Scientist: The target is a tetratricopeptide repeat protein from an unclassified Pseudomonas, possibly just one domain: MVCPHFSTAQNVWVYNDLGFYLAEGGRDELALKFYRGVEAVGKRTVLMLNIADSLWRLDRRDEAQRYYSQYRDAMSADGKAQKIPRRVVERSAIQGMKN

The starting binder is a nanobody, numbered sequentially along its chain: QVQLQESGGGLVQAGGSLRLSCAASGSGVSSRAMGWYRQAPGKEREFVATISSFGSTQYADSVKGRFTISRDNAKNTVYLQMNSLKPEDTAVYYCAVPELPGSRDSDNVDYWGQGTQVTVSS

Predicted structure:
């Protein structure tokens, strides 16, 4: 038996919006707490980008690289590789493997 | 399902002002962020402004200080007040409901309006 998910999708948008606007205000650590709540409900492509950007600004670059790679891979799998932002391409690249 | 109807576009001289409106209808729209994008001839559609369901705003650098987004939740209507207009503001302006506001990319928009033309003459 499948139960409908009435309020979870609505809370997901509010949580992500709050995280995003906190991050834009410089509160990236608090933003990550809200993003983690969204991530626990389910993986979302744009969420990976939001998390990666906040981690990058916090100088947590190894963690950011993994989220940027997840975003890049998801966009590529969906046929949207040409729409991947330049920063994602640059920040998902493994240092020392490029010339 | 969300439907968006823009109004308020037109011809205005440089330095002038214009106010765009977007009437939104549909289940759940009041809990969604809403925004404005624009597309000038020969250019890609670009982010202008968003407002969350709780009133927090974001602006493109090119419009900060000149444009103000606001929202009337009782009417499900979003406004874009455009002041100090410049010829480079000439574009078709689209009301939008982004999937998530963390990407300003137009490909991450769930619903678009029909667009309203804004032309700023010198």
């Amino acid at each position: 038996m499948v139960c409908p998910h009435f309020s979870t999708a609505q809370n997901v948008w509010v949580y992500n919006d709050l995280g995003f606007y906190l991050a834009e205000g410089g509160r990236d650590e608090l933003a990550l707490k809200f993003y983690r709540g969204v991530e626990a409900v389910g993986k979302r492509t744009v969420l990976m980008l939001n998390i990666a950007d906040s981690l990058w600004r916090l100088d947590r670059r190894d963690e950011a690289q993994r989220y940027y790679s997840q975003y890049r891979d998801a966009m590529s799998a969906d046929g949207k590789a040409q729409k991947i932002p330049r920063r994602v391409v640059e920040r998902s690249a493994i240092q020392g493997m490029k010339n | 399902q969300v439907q968006l109807q823009e109004s308020g576009g037109g011809l205005v001289q440089a330095g002038g002002s214009l106010r765009l409106s977007c009437a939104a209808s549909g289940s759940g729209v009041s809990s969604r962020a809403m925004g404005w994008y624009r597309q000038a001839p020969g250019k890609e559609r670009e982010f202008v402004a968003t407002i969350s369901s709780f009133g927090s705003t974001q602006y493109a650098d090119s419009v900060k200080g000149r444009f103000t987004i606001s929202r009337d939740n009782a009417k499900n209507t979003v406004y874009l007040q455009m002041n100090s207009l410049k010829p480079e503001d000439t574009a078709v302006y689209y009301c939008a409901v982004p999937e998530l506001p963390g990407s300003r990319d137009s490909d991450n928009v769930d619903y678009w309006g029909q667009g309203t033309q804004v032309t700023v003459s010198s």

Where does it sit?

Colleague: On a mostly helical surface. CDR1 meets target Trp13, CDR2 gathers around Tyr21, and CDR3 reaches Phe20, Arg44, Val46 and Lys83. All structures and binding outcomes here are predicted from models, not measured. Swapped residues are the nanobody's, and their contact partners are the target's.

Scientist: The opening round makes Ser56Ile, Thr57Glu and Gly102Leu. Ser56 rests on Tyr21, Thr57 grazes it, and Gly102 skims Phe20, Val46 and Asn50. What happens?

Colleague: It ranks lower, with no reliable placement. Leucine may not fit where glycine did. The starting design remains the baseline, our best so far.

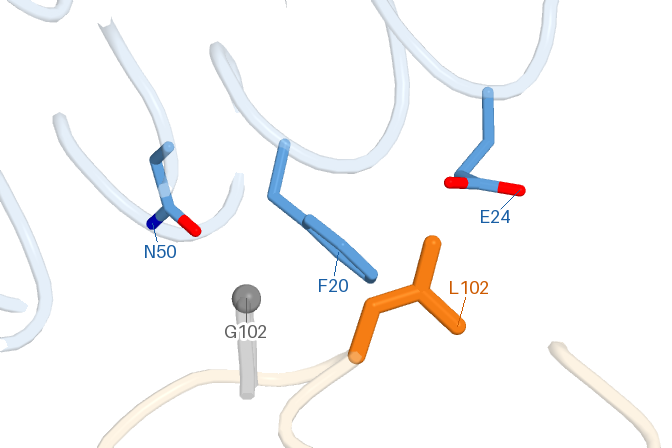
Gly102Leu overlaid on the earlier pose near Phe20, Glu24 and Asn50, with the old side chain gray, the new orange and target residues blue. In every panel, a dashed line is a polar contact in that particular model; only those that persist from model to model count as bonds in the text.

Scientist: What about Ala33Pro, Ser56Leu and Pro101Phe? Ala33 brushes Asp17, Ser56 meets Tyr21, and Pro101 lies against Asp17 and Phe20.

Colleague: That ranks higher and becomes the baseline. Phe101 lies on Phe20, with backbone hydrogen bonds to Asn16 and Asn50. Leu56 keeps Tyr21, and Pro33 grazes Trp13. Firmer CDR3 anchoring may outweigh the Tyr21 contacts that other CDR2 residues lose.

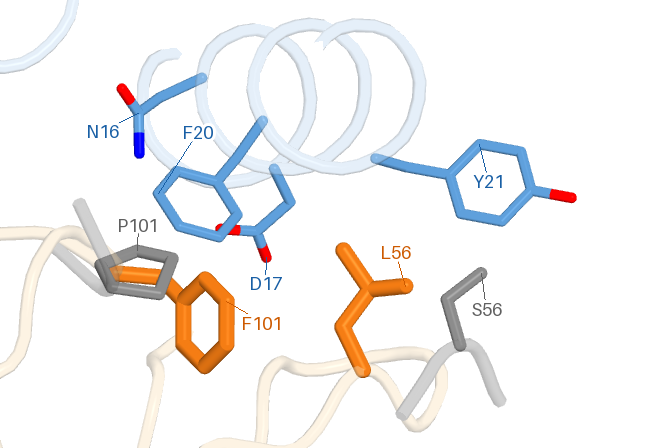
Pro101Phe and Ser56Leu with target Asn16, Asp17, Phe20 and Tyr21.

Scientist: Next come Arg32Glu, Leu56Arg and Asn108Gln, at residues touching Trp13, Tyr21 and Val46 respectively.

Colleague: The design ranks far lower, and its pose is uncertain. Altering the charge beside both aromatic rings could be responsible.

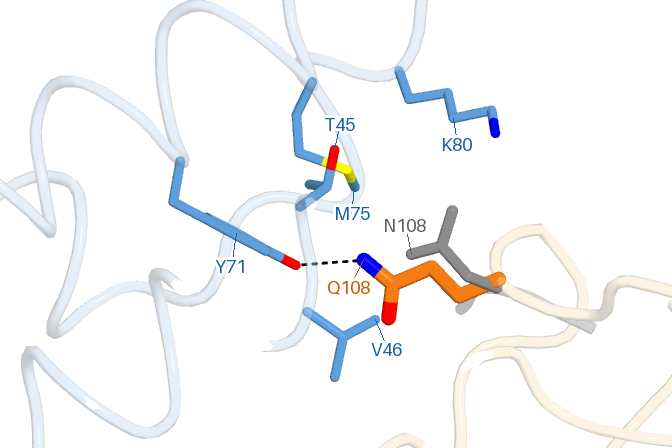
Asn108Gln near target Thr45, Val46 and Lys80.

Scientist: And Gly28Phe, Ser103Pro and Asn108Asp? Gly28 has no steady partner, Ser103 hydrogen-bonds to Arg87, and Asn108 touches Val46.

Colleague: Far higher, so all three join the baseline. Phe28 covers Gln10 and Trp13, while Pro103 nestles against Phe20 and Leu49. Asp108 keeps Val46 and hydrogen-bonds to Thr45, and binder Asp107 gains a backbone bond to Lys80. Added nonpolar burial and a stiffer loop plausibly help.

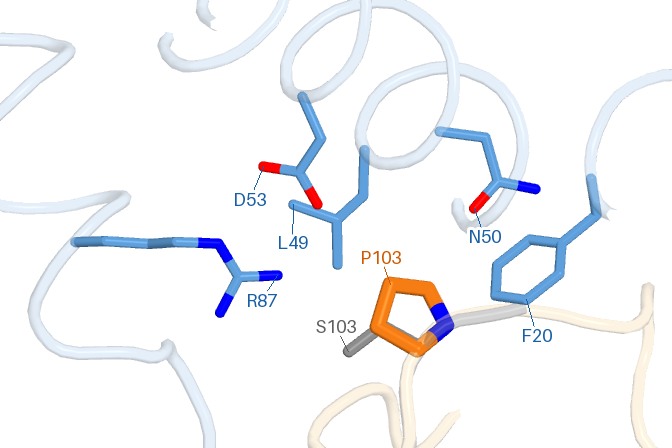
Ser103Pro beside target Phe20, Leu49 and Arg87.

Scientist: Now Arg32Leu, Glu99Asp and Asp105Arg. Arg32 leans on Trp13. Glu99 touches Arg44, bonds to Trp13 through the backbone, and bonds to the backbone of Thr45 and Val46. Asp105 meets Pro85 and salt-bridges Arg87.

Colleague: This ranks far lower, without a dependable pose. Arg105 might repel target Arg87, though the other swaps could contribute.

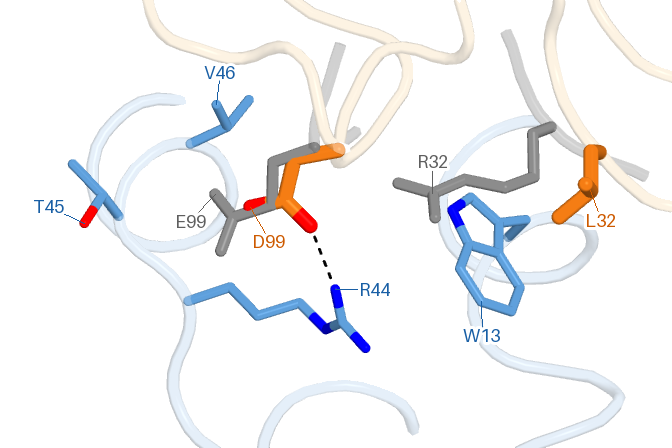
Glu99Asp and Arg32Leu with target Trp13, Arg44, Thr45 and Val46.

Scientist: How do Phe54Met and Pro103Ala fare? Phe54 sits on Asp17 and Leu18, and Pro103 on Phe20 and Leu49.

Colleague: They rank far lower. Met54 keeps its partners and adds Tyr21, but Ala103 rests only on Val46, and binder Phe101 loses its Asn50 bond. CDR3 may be less well seated.

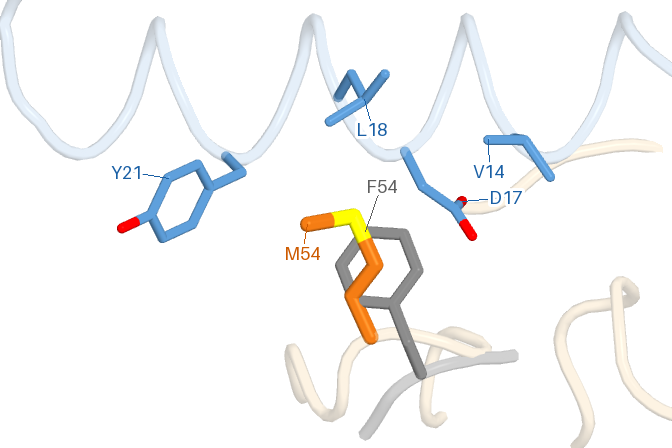
Phe54Met among target Asp17, Leu18 and Tyr21.

Scientist: Suppose Glu99Asp comes with Ser31Leu. Glu99 has those same partners, and Ser31 skims Trp13 and Asp17.

Colleague: The pair ranks higher and carries forward. Asp99 keeps the Trp13 bond and salt-bridges Arg44, while Leu31 lightly touches Gln10, Trp13, Val14 and Asp17. The charge pairing may offset lost bonds to Thr45 and Val46, but neither swap is tested alone.

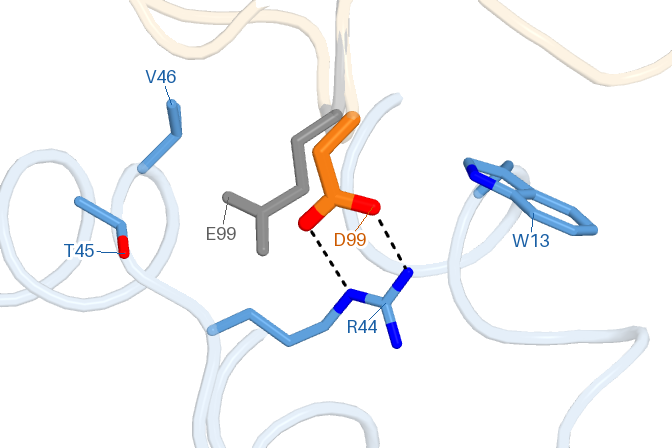
Glu99Asp near target Trp13, Arg44, Thr45 and Val46.

Scientist: Then Phe28His, Leu100Tyr and Asp105Gln? Phe28 covers Gln10 and Trp13. Leu100 sits among Trp13, Asn16, Arg44, Val46 and Leu47, and Asp105 meets Pro85 and Arg87.

Colleague: Their rank is far lower. His28 adds a hydrogen bond to Gln10, and Tyr100 trades Leu47 for Val12. Neutral Gln105 loses both partners, and the missing salt bridge probably hurts.

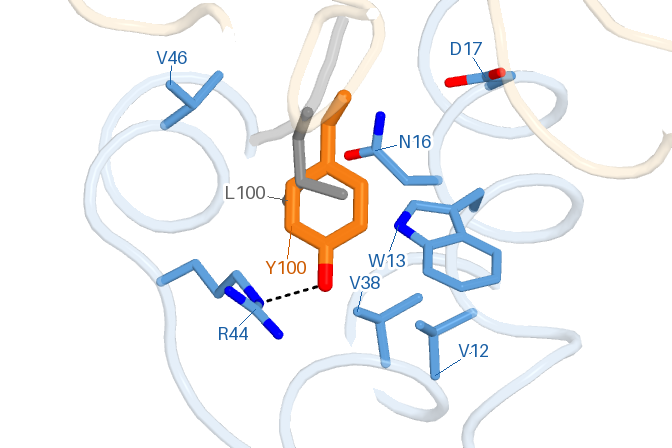
Leu100Tyr among target Val12, Trp13, Asn16, Arg44 and Val46.

Scientist: Take Phe28Leu, Leu56Ile and Ser106Met. Phe28 has Gln10 and Trp13, Leu56 has Tyr21, and Ser106 brushes Val46, Leu49 and Tyr71.

Colleague: The variant ranks far lower. Leu28 retains only Trp13, Ile56 still meets Tyr21, and Met106 finds no lasting partner. Losing the broad ring at 28 may matter.

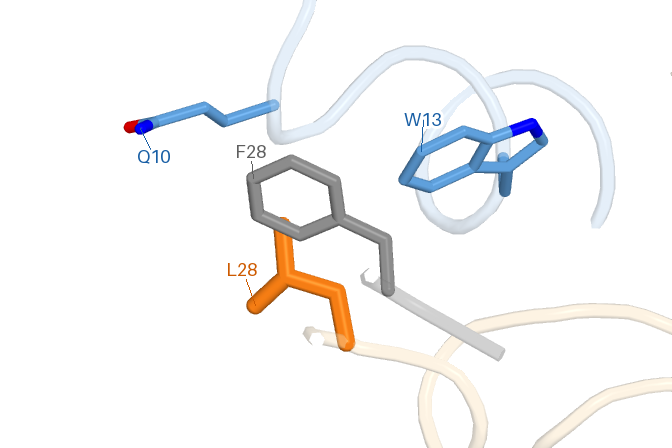
Phe28Leu beside target Gln10 and Trp13.

Scientist: What of Leu100Thr, Ser106Ala and Val109Ser? Leu100 fills its pocket by Trp13, Ser106 has those light contacts, and Val109 grazes Lys80.

Colleague: Far lower. Thr100 loses Trp13 and Arg44, Ala106 rests on Val46, and Ser109 has no steady contact. Threonine seems too small for the pocket.

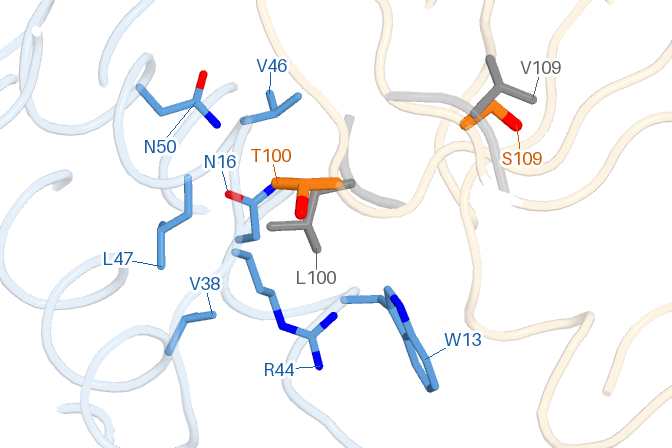
Leu100Thr and Val109Ser with target Trp13, Asn16, Arg44, Val46 and Leu47.

Scientist: And Leu56Ala with Asp105Leu? Leu56 lies on Tyr21, while Asp105 meets Pro85 and Arg87.

Colleague: Together they rank far lower. Ala56 no longer holds Tyr21, and Leu105 keeps Pro85 but cannot form the salt bridge. Either loss could explain it.

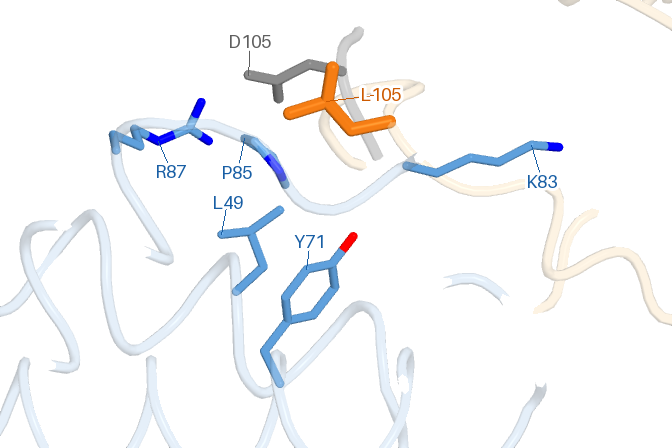
Asp105Leu near target Lys83, Pro85 and Arg87.

Scientist: Consider Ser52Arg, Ser53Arg and Asp108Ile. Ser52 grazes Asp17, and Ser53 hydrogen-bonds to it. Asp108 touches Thr45 and Val46, close to the like-charged Asp78.

Colleague: It ranks far lower, and no trustworthy pose emerges. Two arginines may crowd the interface, even with an acidic partner nearby.

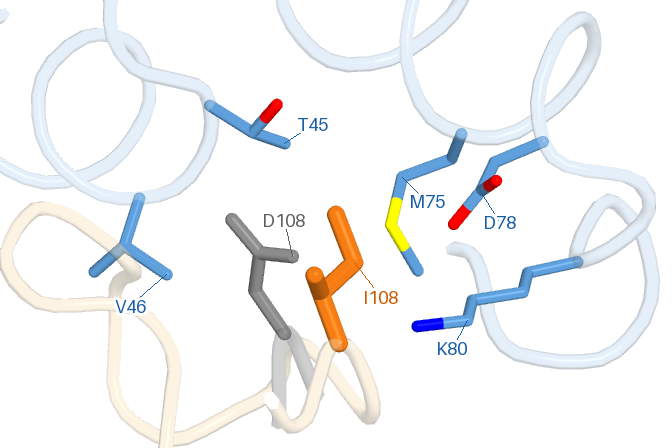
Asp108Ile overlaid on the earlier pose near target Thr45, Val46 and Asp78.

Scientist: How about Leu31Phe, Ser52Pro and Phe54Asn? Leu31 skims the helix around Trp13, Ser52 brushes Asp17, and Phe54 covers Asp17 and Leu18.

Colleague: That set ranks far lower. Phe31 presses on Gln10 and Trp13, Pro52 grazes Asp17 and Tyr21, and Asn54 shifts to hydrogen-bond with Tyr21. Those bonds may not repay uncovering nonpolar Leu18.

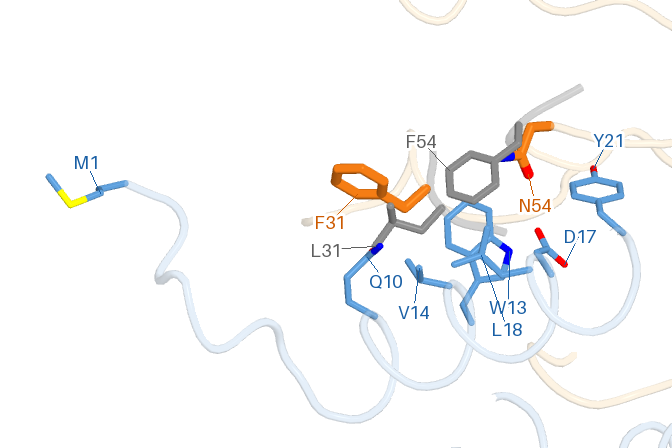
Leu31Phe and Phe54Asn with target Gln10, Trp13, Asp17, Leu18 and Tyr21.

Scientist: Next are Phe28Asp, Asp99Glu and Phe101Leu. Phe28 covers Gln10 and Trp13, and Asp99 holds Trp13 and Arg44. Phe101 meets Phe20, Asn16 and Asn50.

Colleague: The result ranks lower. Glu99 and Leu101 preserve those contacts, with Leu101 adding Asp17. Asp28 loses its partners, and binder Asp107 releases Lys80 and Lys83, which together could account for the drop.

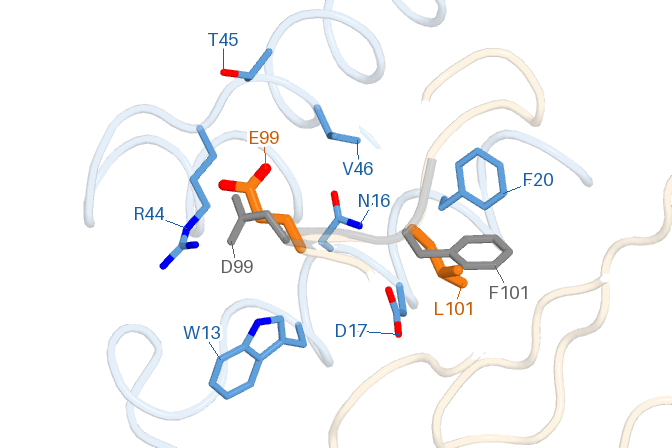
Phe101Leu and Asp99Glu with target Trp13, Asn16, Phe20 and Arg44.

Scientist: What do Phe28Asn and Leu100Phe do? Both original residues touch Trp13, with Phe28 also on Gln10 and Leu100 in its pocket.

Colleague: They rank far lower. Asn28 keeps only Trp13, while Phe100 retains the pocket contacts and adds Val12 and Val38. The contacts don't clearly explain so large a fall.

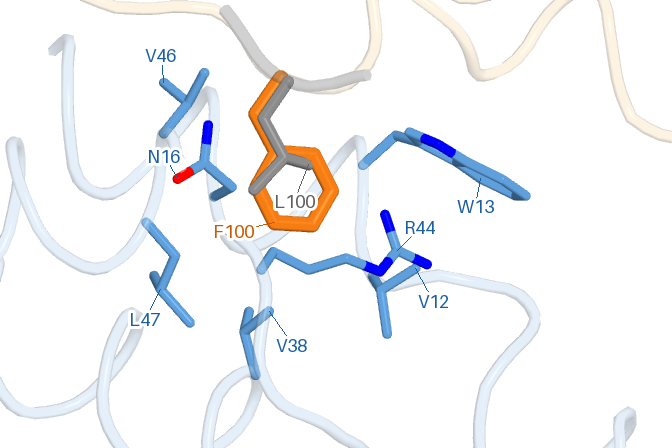
Leu100Phe among target Val12, Trp13, Val38, Arg44 and Leu47.

Scientist: And Ser52Asn, Ser53Ala and Pro103Tyr? Ser52 skims Asp17, Ser53 bonds to it, and Pro103 meets Phe20 and Leu49.

Colleague: Far lower in rank. Asn52 rests on Asp17, but Ala53 lacks the hydroxyl for the hydrogen bond. Tyr103 keeps Phe20 and exchanges Leu49 for Asp53, perhaps a poorer nonpolar fit.

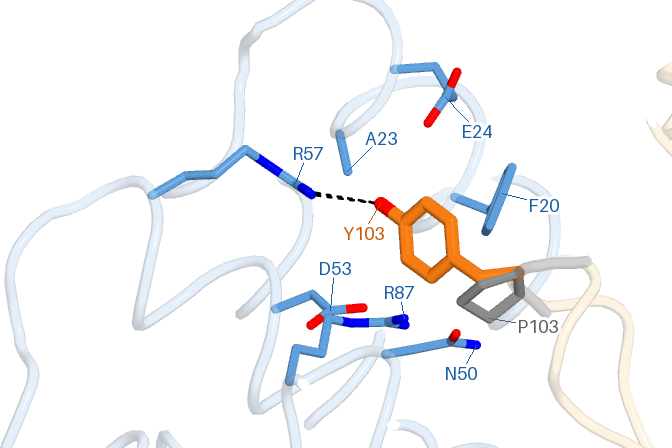
Pro103Tyr near target Phe20, Asn50 and Asp53.

Scientist: Now Leu100Tyr, Pro103Ala and Ser106Glu. Leu100 occupies its pocket, Pro103 meets Phe20 and Leu49, and Ser106 brushes Val46, Leu49 and Tyr71.

Colleague: This ranks far lower, and the pose shifts. Tyr100 moves onto Phe20 and Val46, while Ala103 and Glu106 lack steady partners. Backbone bonds to Trp13, Asn16 and Asn50 disappear, suggesting that CDR3 has come unseated.

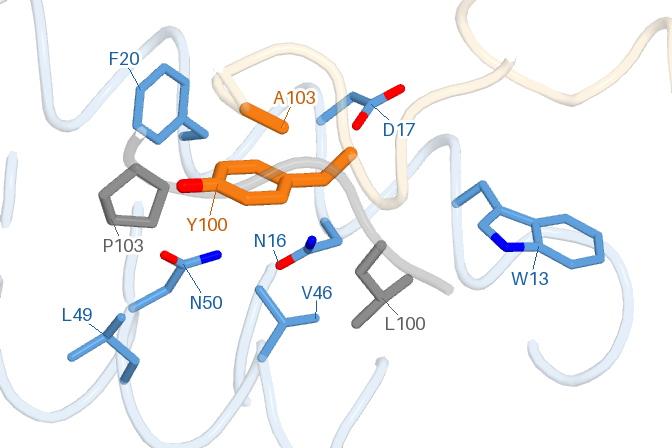
Leu100Tyr and Pro103Ala with target Trp13, Asn16, Phe20, Val46 and Asn50.

Scientist: What about Arg32Tyr and Pro103Ile? Arg32 leans on Trp13, and Pro103 on Phe20 and Leu49.

Colleague: The pair ranks far lower, with no convincing placement. Arginine's charge against the tryptophan ring, or proline's hold on loop shape, may be hard to replace.

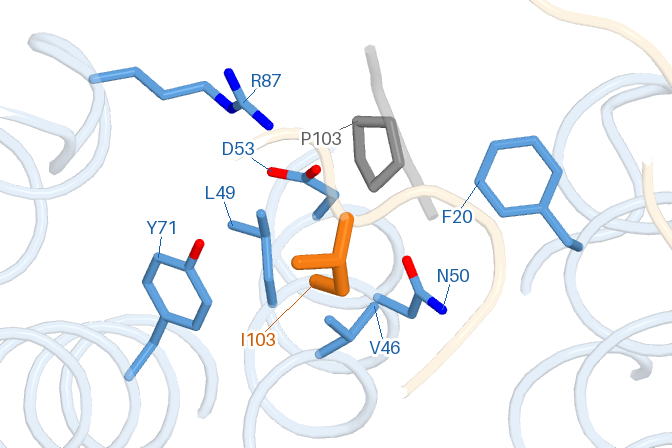
Pro103Ile overlaid on the earlier pose near target Phe20, Val46 and Leu49.

Scientist: Which design is best overall?

Colleague: The baseline carrying Gly28Phe, Ser31Leu, Ala33Pro, Ser56Leu, Glu99Asp, Pro101Phe, Ser103Pro and Asn108Asp. It ranks far higher than the start, with a confidently predicted interface: QVQLQESGGGLVQAGGSLRLSCAASGSFVSLRPMGWYRQAPGKEREFVATISSFGLTQYADSVKGRFTISRDNAKNTVYLQMNSLKPEDTAVYYCAVPDLFGPRDSDDVDYWGQGTQVTVSS

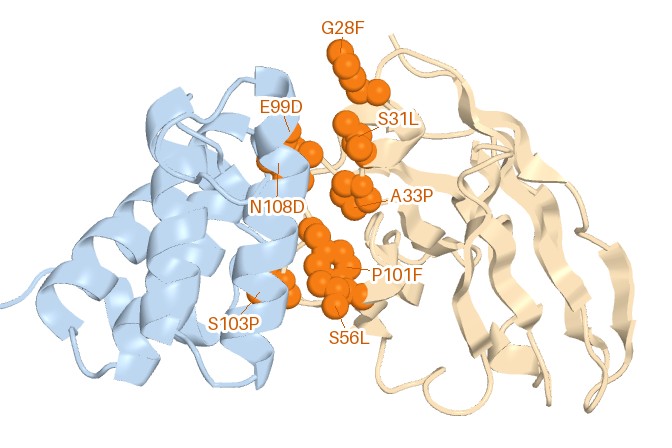
The final complex, with the target pale blue, the binder pale orange and changed side chains as orange spheres.

Scientist: So what does this target want from a binder?

Colleague: Every round combines swaps, so individual preferences are inferences. The predictions favor Phe28 and Arg32 against target Trp13, and in CDR2, a Ser53 hydroxyl for Asp17, Phe54 over Leu18 and Leu56 on Tyr21. In CDR3 they favor a medium nonpolar Leu100 in the pocket by Val46, with Phe101 and rigid Pro103 against Phe20. Acidic side chains at 99, 105 and 107 pair with target Arg44, Arg87 and Lys83, while Asp108 rests on Thr45 and Val46.

They disfavor replacing Phe28, Arg32 or Pro103, resizing Leu100, removing the negative charge at 105, and crowding CDR2 with arginines. Extra contacts alone don't ensure stronger predicted binding, especially when these anchors are lost.